The target is a Roadblock/LAMTOR2 domain-containing protein from the Terrabacteria group.

Target sequence: MERLATIIKGLKERAAASAALLTSADGLVLEAVDDTGLDMESLAAYAASSVMVSERMGEMTEFGAPETVVVFYRGHSLVISPLGPVVVVLVGADRTPAGALRMHLRRTAAELAGAVQDELQPPVTAGGLKADAPSPNGHKTTPSVKPA

Starting antibody Fv, with the heavy chain (HC) and light chain (LC) each numbered sequentially: VH: DVQLQESGPSLVKPSQTLSLTCSVTGDSVILGSWSWIRKFPGNRLEYMGFVNILGFTRYNPSLKSRISITRDTSKNQYYLDLNSVTTEDTATYYCANGLTHYWGQGTLVTVSA VL: DIVLTQSPATLSVTPGNSVSLSCRASQSISTHLHWYQQKSHESPRLLIKYASTLMSGIPSRFSGSGSGTDFTLSINSVETEDFGMYFCQQRLQYPLTFGGGTKLEIK

Folding the sequences together gives this model.
């Protein structure tokens, strides 16, 4: 975990991000470096969920696995990237272009992936998280239901 | 503040399905993640699983295909179904939010013939 | 699964004395360790998140320390309302797991 913490801190600093967050694929906080005061636990859960949606969209469109999810707000941005069993989140202020955040994340990916393999049991991945697969049309729209 | 309350039968026969309801007030079920946890006689706690804000579920492998967690966002409730129960499923069942900060009061379910 | 081993199983203490409860993880979990208190006939109450962060409303006599595999919950000057069960929980990976508990009792 110390190696991961060092990598995430360095990434935040190089990218000039307001926060950097490493989550498991199922939304547990693994590492966080935060200047914003945001609720990192909630952000981790939402970021992991956004990757899950993007994976589902990639499946239905046959475009394949998502590389990055970018969300723009007035004065802020989120850059969210799945990296194997983990998700990386960078929070940017208005003046920090999302492209720069994404570039630094990409340059760090190999080092981060290596540290994840060395320091973590594989986190619970999307393969362990399953939604009822809604059909495009005519399927039930009941609250989230697991199979059976 | 968020409040959770379990409801359902206190006695279930072996081989039946245990079905419990968690009613949530002070938060919207569709906007959160929600968990079930049980405490066996002897004070052992077991995390059973969750449903997330998108309706995706994750279950403890120890429960495999016996467990189902579902939600009804129009009623602001979520549910536990545990199939094919045995006396070893006798426990106090708690609902909790995904962060496990807020817990219901718990409901004792006894499985016996 | 990450196994959490709590010791001692039972801890008898006279009010006013201080105690330390141990939780040991089967593998490093960094600081991803929570502490819960459960009194008789009540639901668990979160005391400390991420090894050392005291939750709002929890008396300052409670503190947590540790990282990696060894964690400690300390209660300075135990009060009568502190008796009950204490559980640790890891939140590094699913399934989330709990320790077997330490019963804090009077004597």
């Amino acid at each position: 975990m110390e190696r991961l913490a060092t990598i995430i801190k360095g990434l935040k600093e190089r990218a000039a991000a307001s926060a950097a967050l490493l989550t498991s694929a199922d939304g547990l906080v693994l590492e966080a470096v935060d200047d914003t005061g945001l609720d990192m636990e909630s952000l981790a859960a939402y970021a992991a969920s956004s990757v899950m949606v993007s994976e589902r969209m990639g499946e239905m469109t046959e475009f394949g696995a998502p590389e990055t999810v970018v969300v723009f707000y007035r004065g802020h941005s989120l850059v969210i990237s799945p990296l194997g069993p983990v998700v990386v989140v960078l929070v940017g202020a208005d003046r920090t272009p999302a492209g720069a955040l994404r570039m630094h994340l990409r340059r760090t990916a190999a080092e981060l992936a290596g540290a994840v393999q060395d320091e973590l049991q594989p986190p619970v991945t999307a393969g362990g998280l399953k939604a009822d697969a809604p059909s495009p049309n005519g399927h039930k729209t009941t609250p989230s239901v697991k199979p059976a | 503040d968020v409040q959770l309350q379990e409801s359902g039968p206190s006695l279930v026969k072996p081989s039946q399905t245990l079905s419990l309801t968690c009613s949530v007030t002070g938060d919207s079920v569709i906007l959160g993640s929600w968990s079930w946890i049980r405490k066996f006689p002897g004070n052992r706690l077991e995390y059973m699983g969750f449903v997330n804000i998108l309706g995706f579920t994750r279950y403890n492998p120890s429960l495999k295909s016996r467990i189902s967690i579902t939600r009804d966002t129009s009623k602001n409730q979520y549910y536990l179904d545990l199939n094919s129960v045995t006396t070893e499923d006798t426990a106090t069942y708690y609902c909790a939010n995904g962060l496990t900060h807020y817990w219901g009061q718990g409901t004792l379910v006894t499985v016996s013939a | 699964d990450i196994v959490l081993t709590q010791s001692p199983a039972t801890l008898s203490v006279t009010p006013g004395n201080s105690v330390s409860l141990s939780c040991r993880a089967s593998q490093s979990i960094s600081t991803h360790l929570h502490w819960y208190q459960q009194k008789s006939h009540e639901s668990p109450r979160l005391l400390i998140k991420y090894a050392s962060t005291l939750m709002s409303g929890i008396p300052s006599r409670f503190s947590g320390s540790g990282s990696g595999t060894d964690f400690t919950l300390s209660i300075n000057s135990v009060e009568t309302e502190d008796f009950g069960m204490y559980f640790c929980q890891q939140r590094l990976q699913y399934p989330l797991t709990f320790g077997g508990g330490t019963k804090l009792e009077i004597k």

Every structure and outcome here is a model's prediction, and none was measured in a lab.

The first variant was HC Ile53Tyr + HC Tyr59Asp, both in CDR-H2. The starting design had no reliable placement on the target, so neither old residue had assignable contacts. Predicted binding was essentially unchanged. The added ring and negative charge left the placement unresolved, and the start remained the incumbent.

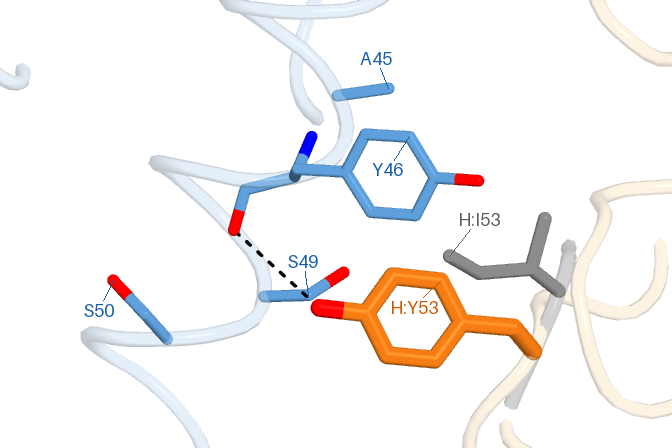
HC Ile53Tyr near target Ala45, Tyr46, Ser49 and Ser50, with the old side chain gray, the new one orange and target residues blue. Dashes in these pictures mark polar contacts in a single prediction; only those that persist from model to model count as bonds in the text.

HC Tyr59Asp + LC Leu96Ser paired the same aspartate with a small polar residue in CDR-L3, again at positions without known partners. This was a predicted loss. Both changes removed hydrophobic surface, but with no dependable pose neither could be singled out.

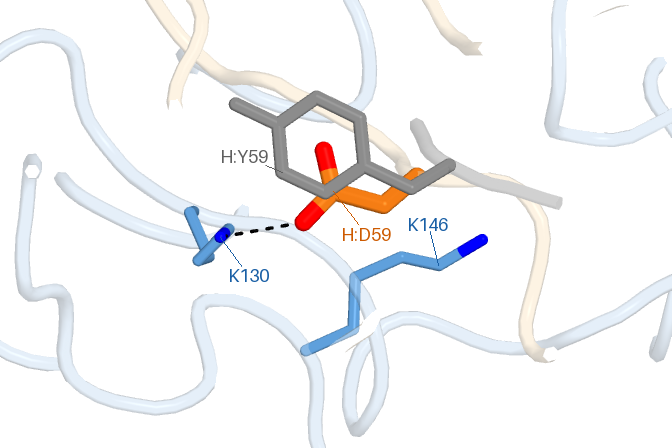
HC Tyr59Asp with target Lys130 and Lys146.

HC Phe50Ile + LC Tyr94Pro replaced two aromatics of unknown contacts, in CDR-H2 and CDR-L3. The variant was less likely to bind, by the model. Proline restricts a loop's backbone, though no interface emerged to show whether that mattered.

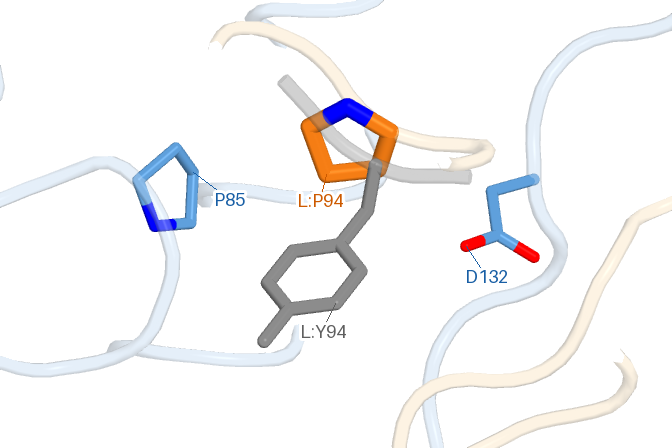
LC Tyr94Pro near target Pro85 and Asp132, with the old binder laid onto the new pose.

HC Phe56Tyr + LC Tyr94Phe added a hydroxyl in CDR-H2 and removed one in CDR-L3, where neither ring had an established contact. Conservative as it was, the pair was predicted to diminish binding. The docking stayed too uncertain to say why.

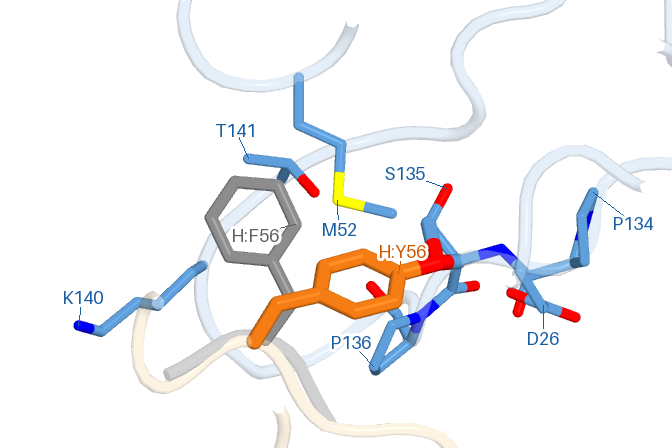
HC Phe56Tyr, with the old binder laid onto the new pose, among target residues including Asp26, Met52 and Pro134.

LC Tyr94Asp changed that CDR-L3 tyrosine alone, its partners still unknown. The variant was expected to be a weaker binder. There was no trustworthy geometry to explain it, but the position evidently preferred tyrosine to a short acid.

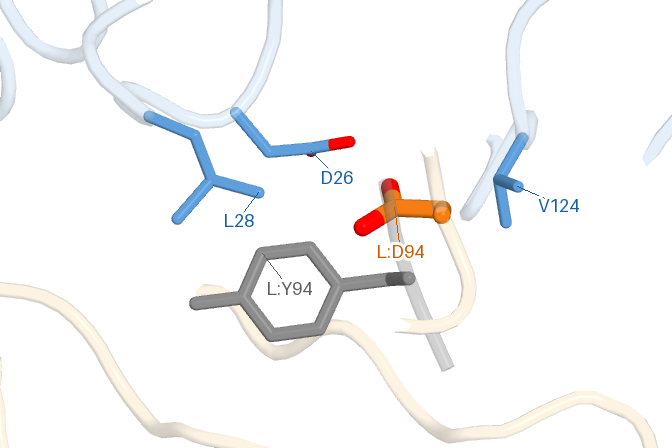
LC Tyr94Asp with target Asp26, Leu28 and Val124.

HC Gly55His + HC Leu99Ile put a side chain on a CDR-H2 glycine and moved a branch point in CDR-H3, neither site having defined contacts. It was predicted to bind worse. Either change could have restricted its loop, but the pose remained unsettled and the start was kept.

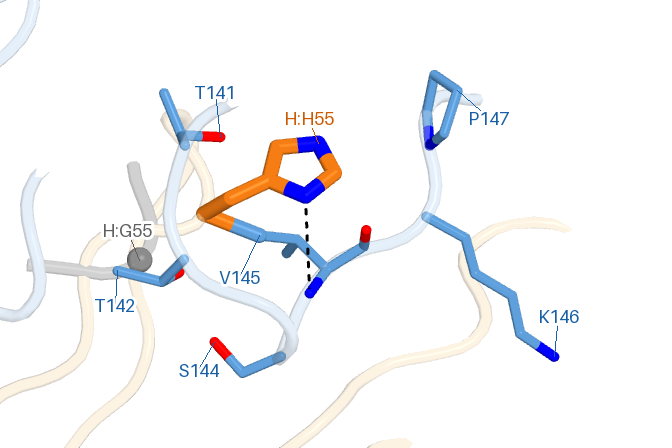
HC Gly55His beside target Thr141, Thr142 and Ser144 through Pro147.

HC Ser33Tyr + HC Asn52Ile exchanged small polar residues in CDR-H1 and CDR-H2, also without assignable partners, for an aromatic and an aliphatic one. The result was a predicted gain, and the antibody now took a defined position. HC Tyr33 hydrogen-bonded to the backbone of target Asp26 and rested against Asp26 and Ala45, while HC Ile52 met target Met52. The added nonpolar surface probably suited the helical face carrying Ala45 and Met52, although the two contributions could not be separated. This became the incumbent.

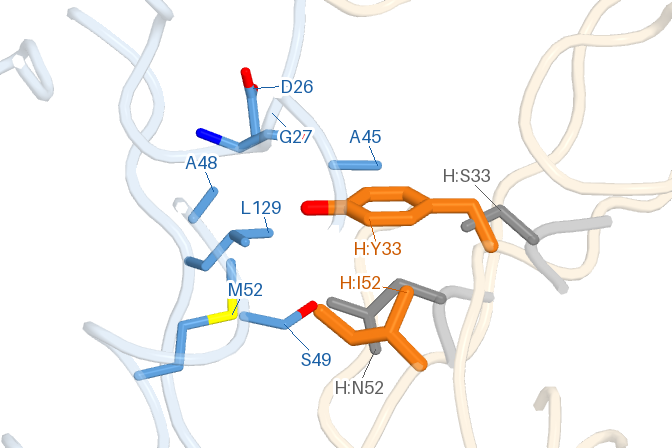
HC Ser33Tyr + HC Asn52Ile among target residues including Asp26, Ala45 and Met52.

LC Gln93Asn + LC Leu96Phe altered two CDR-L3 residues facing target Leu28. The glutamine only grazed it, whereas the leucine packed against it. The variant was far less likely to bind, by the model, and the defined pose disappeared. A rigid phenyl ring may have fitted poorly where leucine had nestled, but the shortened amide could also have contributed.

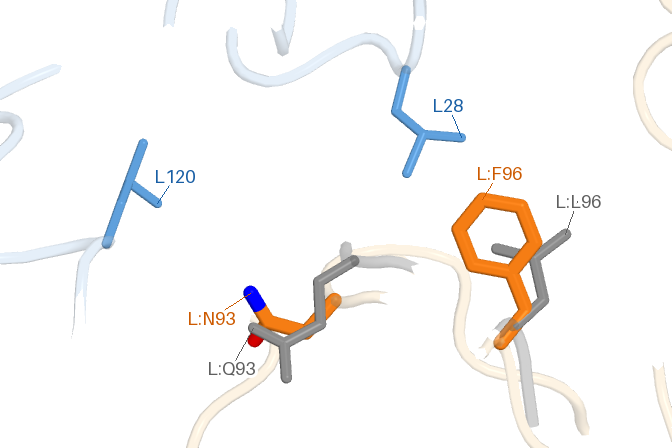
LC Gln93Asn + LC Leu96Phe with target Leu28 and Leu120, the variant laid onto the earlier design's pose.

Next came HC Phe56Lys + LC Tyr50Phe. HC Phe56 had touched target Met52, Arg56, Lys130 and Ala131. LC Tyr50, in CDR-L2, had lain against target Val29 and Glu41 and hydrogen-bonded to the latter. The pair was predicted to boost binding, and both changes were carried forward.

HC Lys56 lay along target Met52, Leu129 and Lys130, despite the like charge of target Arg56 nearby. LC Phe50 kept the packing without the hydrogen bond. Elsewhere, HC Ile52 reached target Leu129, and the framework residue LC Lys49 formed salt bridges with target Asp39 and Glu41. Losing the hydroxyl may have freed Glu41 for that lysine, while the flexible HC Lys56 may have let Leu129 settle closer. Neither change was tested alone.

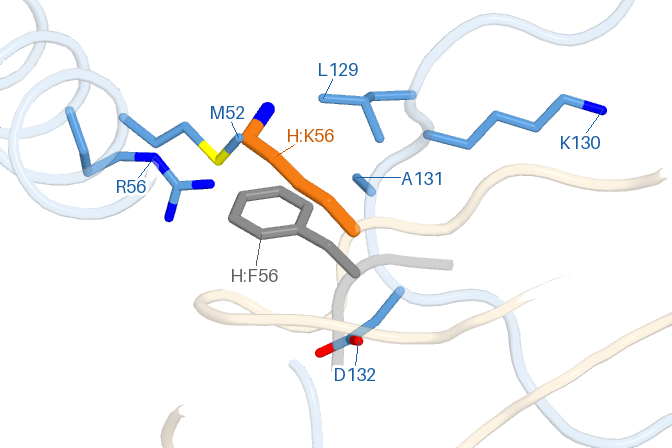
HC Phe56Lys with target Met52, Arg56 and Leu129 through Asp132.

LC Leu96Gly removed the side chain that sat against target Leu28. A large predicted loss followed, and the model could no longer place the antibody reliably. As a single change, it pointed directly to this leucine. Glycine presumably left a hydrophobic gap and may have loosened CDR-L3, which fitted the poor showing of the earlier variants carrying serine or phenylalanine here.

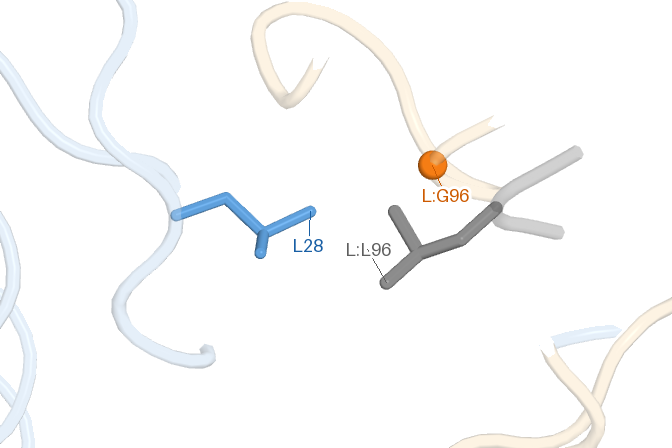
LC Leu96Gly with target Leu28.

HC Tyr33Gly + HC Ile53Asn replaced the tyrosine that engaged target Asp26 and Ala45, along with an isoleucine lying on target Ser49, Met52 and Val53. This variant was expected to be a much weaker binder, and it had no dependable pose. Deleting a ring and putting an amide against a largely nonpolar patch were both plausible causes. It was not kept.

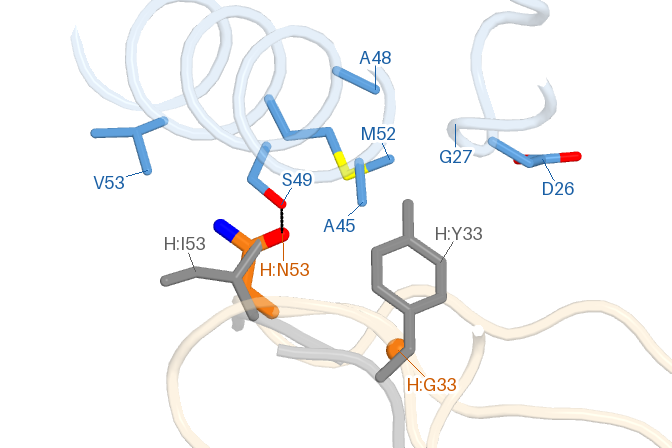
HC Tyr33Gly + HC Ile53Asn among target residues including Asp26, Ala45, Ser49, Met52 and Val53.

HC Gly98Glu introduced an acid at a CDR-H3 position with no persistent target contact. It was predicted to bind better and became the incumbent. The glutamate found no lasting partner on the target either, so the contacts did not explain the gain. An indirect effect, such as a less flexible loop, was possible.

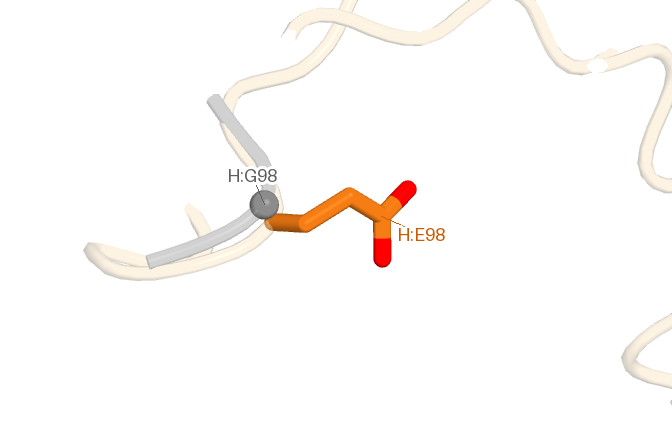
HC Gly98Glu, with no target residue close enough to be drawn.

LC His32Asn replaced a CDR-L1 histidine that hydrogen-bonded to the backbone of target Val29 and Leu30. The model rated binding about equally likely, so the histidine stayed. Asparagine only brushed target Met1, Val29 and Leu30, suggesting that those hydrogen bonds added little net benefit, perhaps because water could replace them.

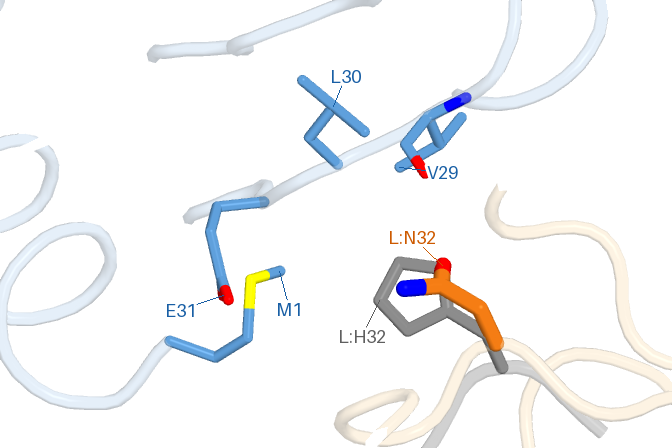
LC His32Asn with target Met1, Val29, Leu30 and Glu31.

HC Leu99Val shortened the CDR-H3 residue resting on target Ala45 and Tyr46. There was no clear predicted gain or loss, and the incumbent stood. Valine kept Tyr46 and traded Ala45 for Ser42, so a smaller aliphatic group apparently covered this part of the helix about as well.

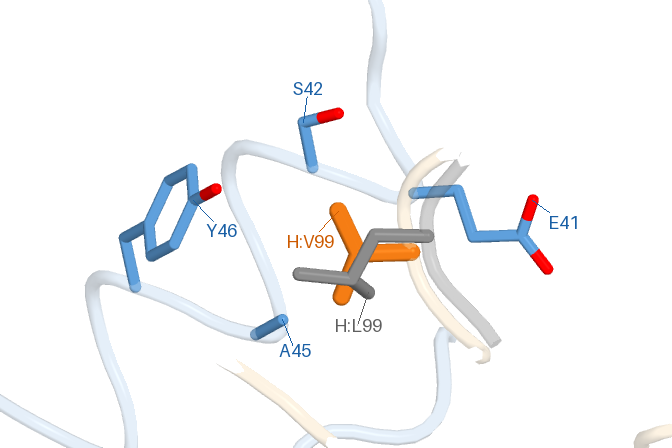
HC Leu99Val with target Glu41, Ser42, Ala45 and Tyr46.

HC Gly32Ser + HC Tyr33Arg changed neighbors in CDR-H1. The glycine had made marginal contact with target Tyr46, and the tyrosine had packed on Asp26 and Ala45 while bonding to the Asp26 backbone. The variant was predicted to bind about as well as the incumbent, which was retained.

Serine likewise only skimmed Tyr46, and arginine preserved the backbone hydrogen bond without the packing. The pose shifted, bringing HC Leu99 onto target Ser42. It also separated HC Ile52 from target Leu129 and HC Lys56 from Lys130, and broke the hydrogen bond from HC Arg58 to the Gly127 backbone. A long donor able to reach Asp26 may therefore have mattered more at HC position 33 than the ring itself.

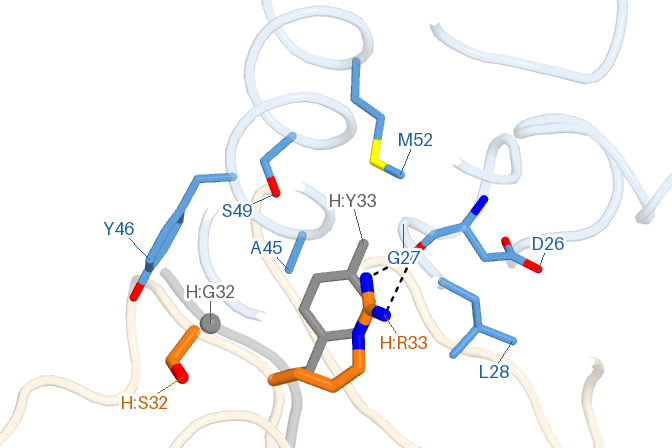
HC Gly32Ser + HC Tyr33Arg among target residues including Asp26, Ala45 and Tyr46.

The best design overall carried HC Ser33Tyr + HC Asn52Ile + HC Phe56Lys + HC Gly98Glu + LC Tyr50Phe. It was predicted to bind far better than the start, with a confidently modelled interface.

Final sequence: VH: DVQLQESGPSLVKPSQTLSLTCSVTGDSVILGYWSWIRKFPGNRLEYMGFVIILGKTRYNPSLKSRISITRDTSKNQYYLDLNSVTTEDTATYYCANELTHYWGQGTLVTVSA VL: DIVLTQSPATLSVTPGNSVSLSCRASQSISTHLHWYQQKSHESPRLLIKFASTLMSGIPSRFSGSGSGTDFTLSINSVETEDFGMYFCQQRLQYPLTFGGGTKLEIK

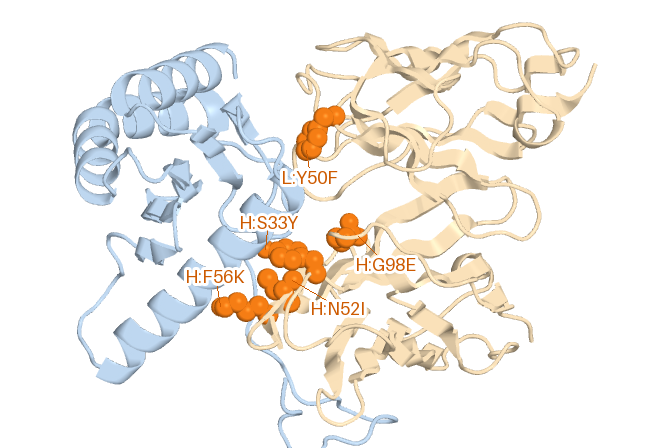
The whole final complex, with the target pale blue, the binder pale orange and side chains that differ from the start as orange spheres.

The predictions favored nonpolar coverage of target Leu28 and the helical face from Ala45 to Val53. Leucine at LC 96, beside LC Tyr94, served Leu28. Isoleucines at HC 52 and 53, with HC Leu54, covered the area around Met52, while leucine or valine at HC 99 suited Tyr46. At target Asp26, they favored a long hydrogen-bond donor at HC 33, tyrosine or arginine, and HC Arg58 supplied a salt bridge in the final model.

Target Glu41 was met by positive and polar groups: LC Lys49 and Arg91 formed salt bridges, and LC His34 and HC His101 gave hydrogen bonds. HC Gly55 and Thr57 bonded backbone to backbone with target Asp132 and Lys130. None of these contacts was tested in isolation. The model also preferred HC Lys56 together with LC Phe50, and glutamate over glycine at HC 98, while accepting asparagine at LC 32.

The clearest changes to avoid, by these predictions, were glycine at LC 96 and aspartate at LC 94. The pairs HC Tyr33Gly + HC Ile53Asn and LC Gln93Asn + LC Leu96Phe were also strongly disfavored.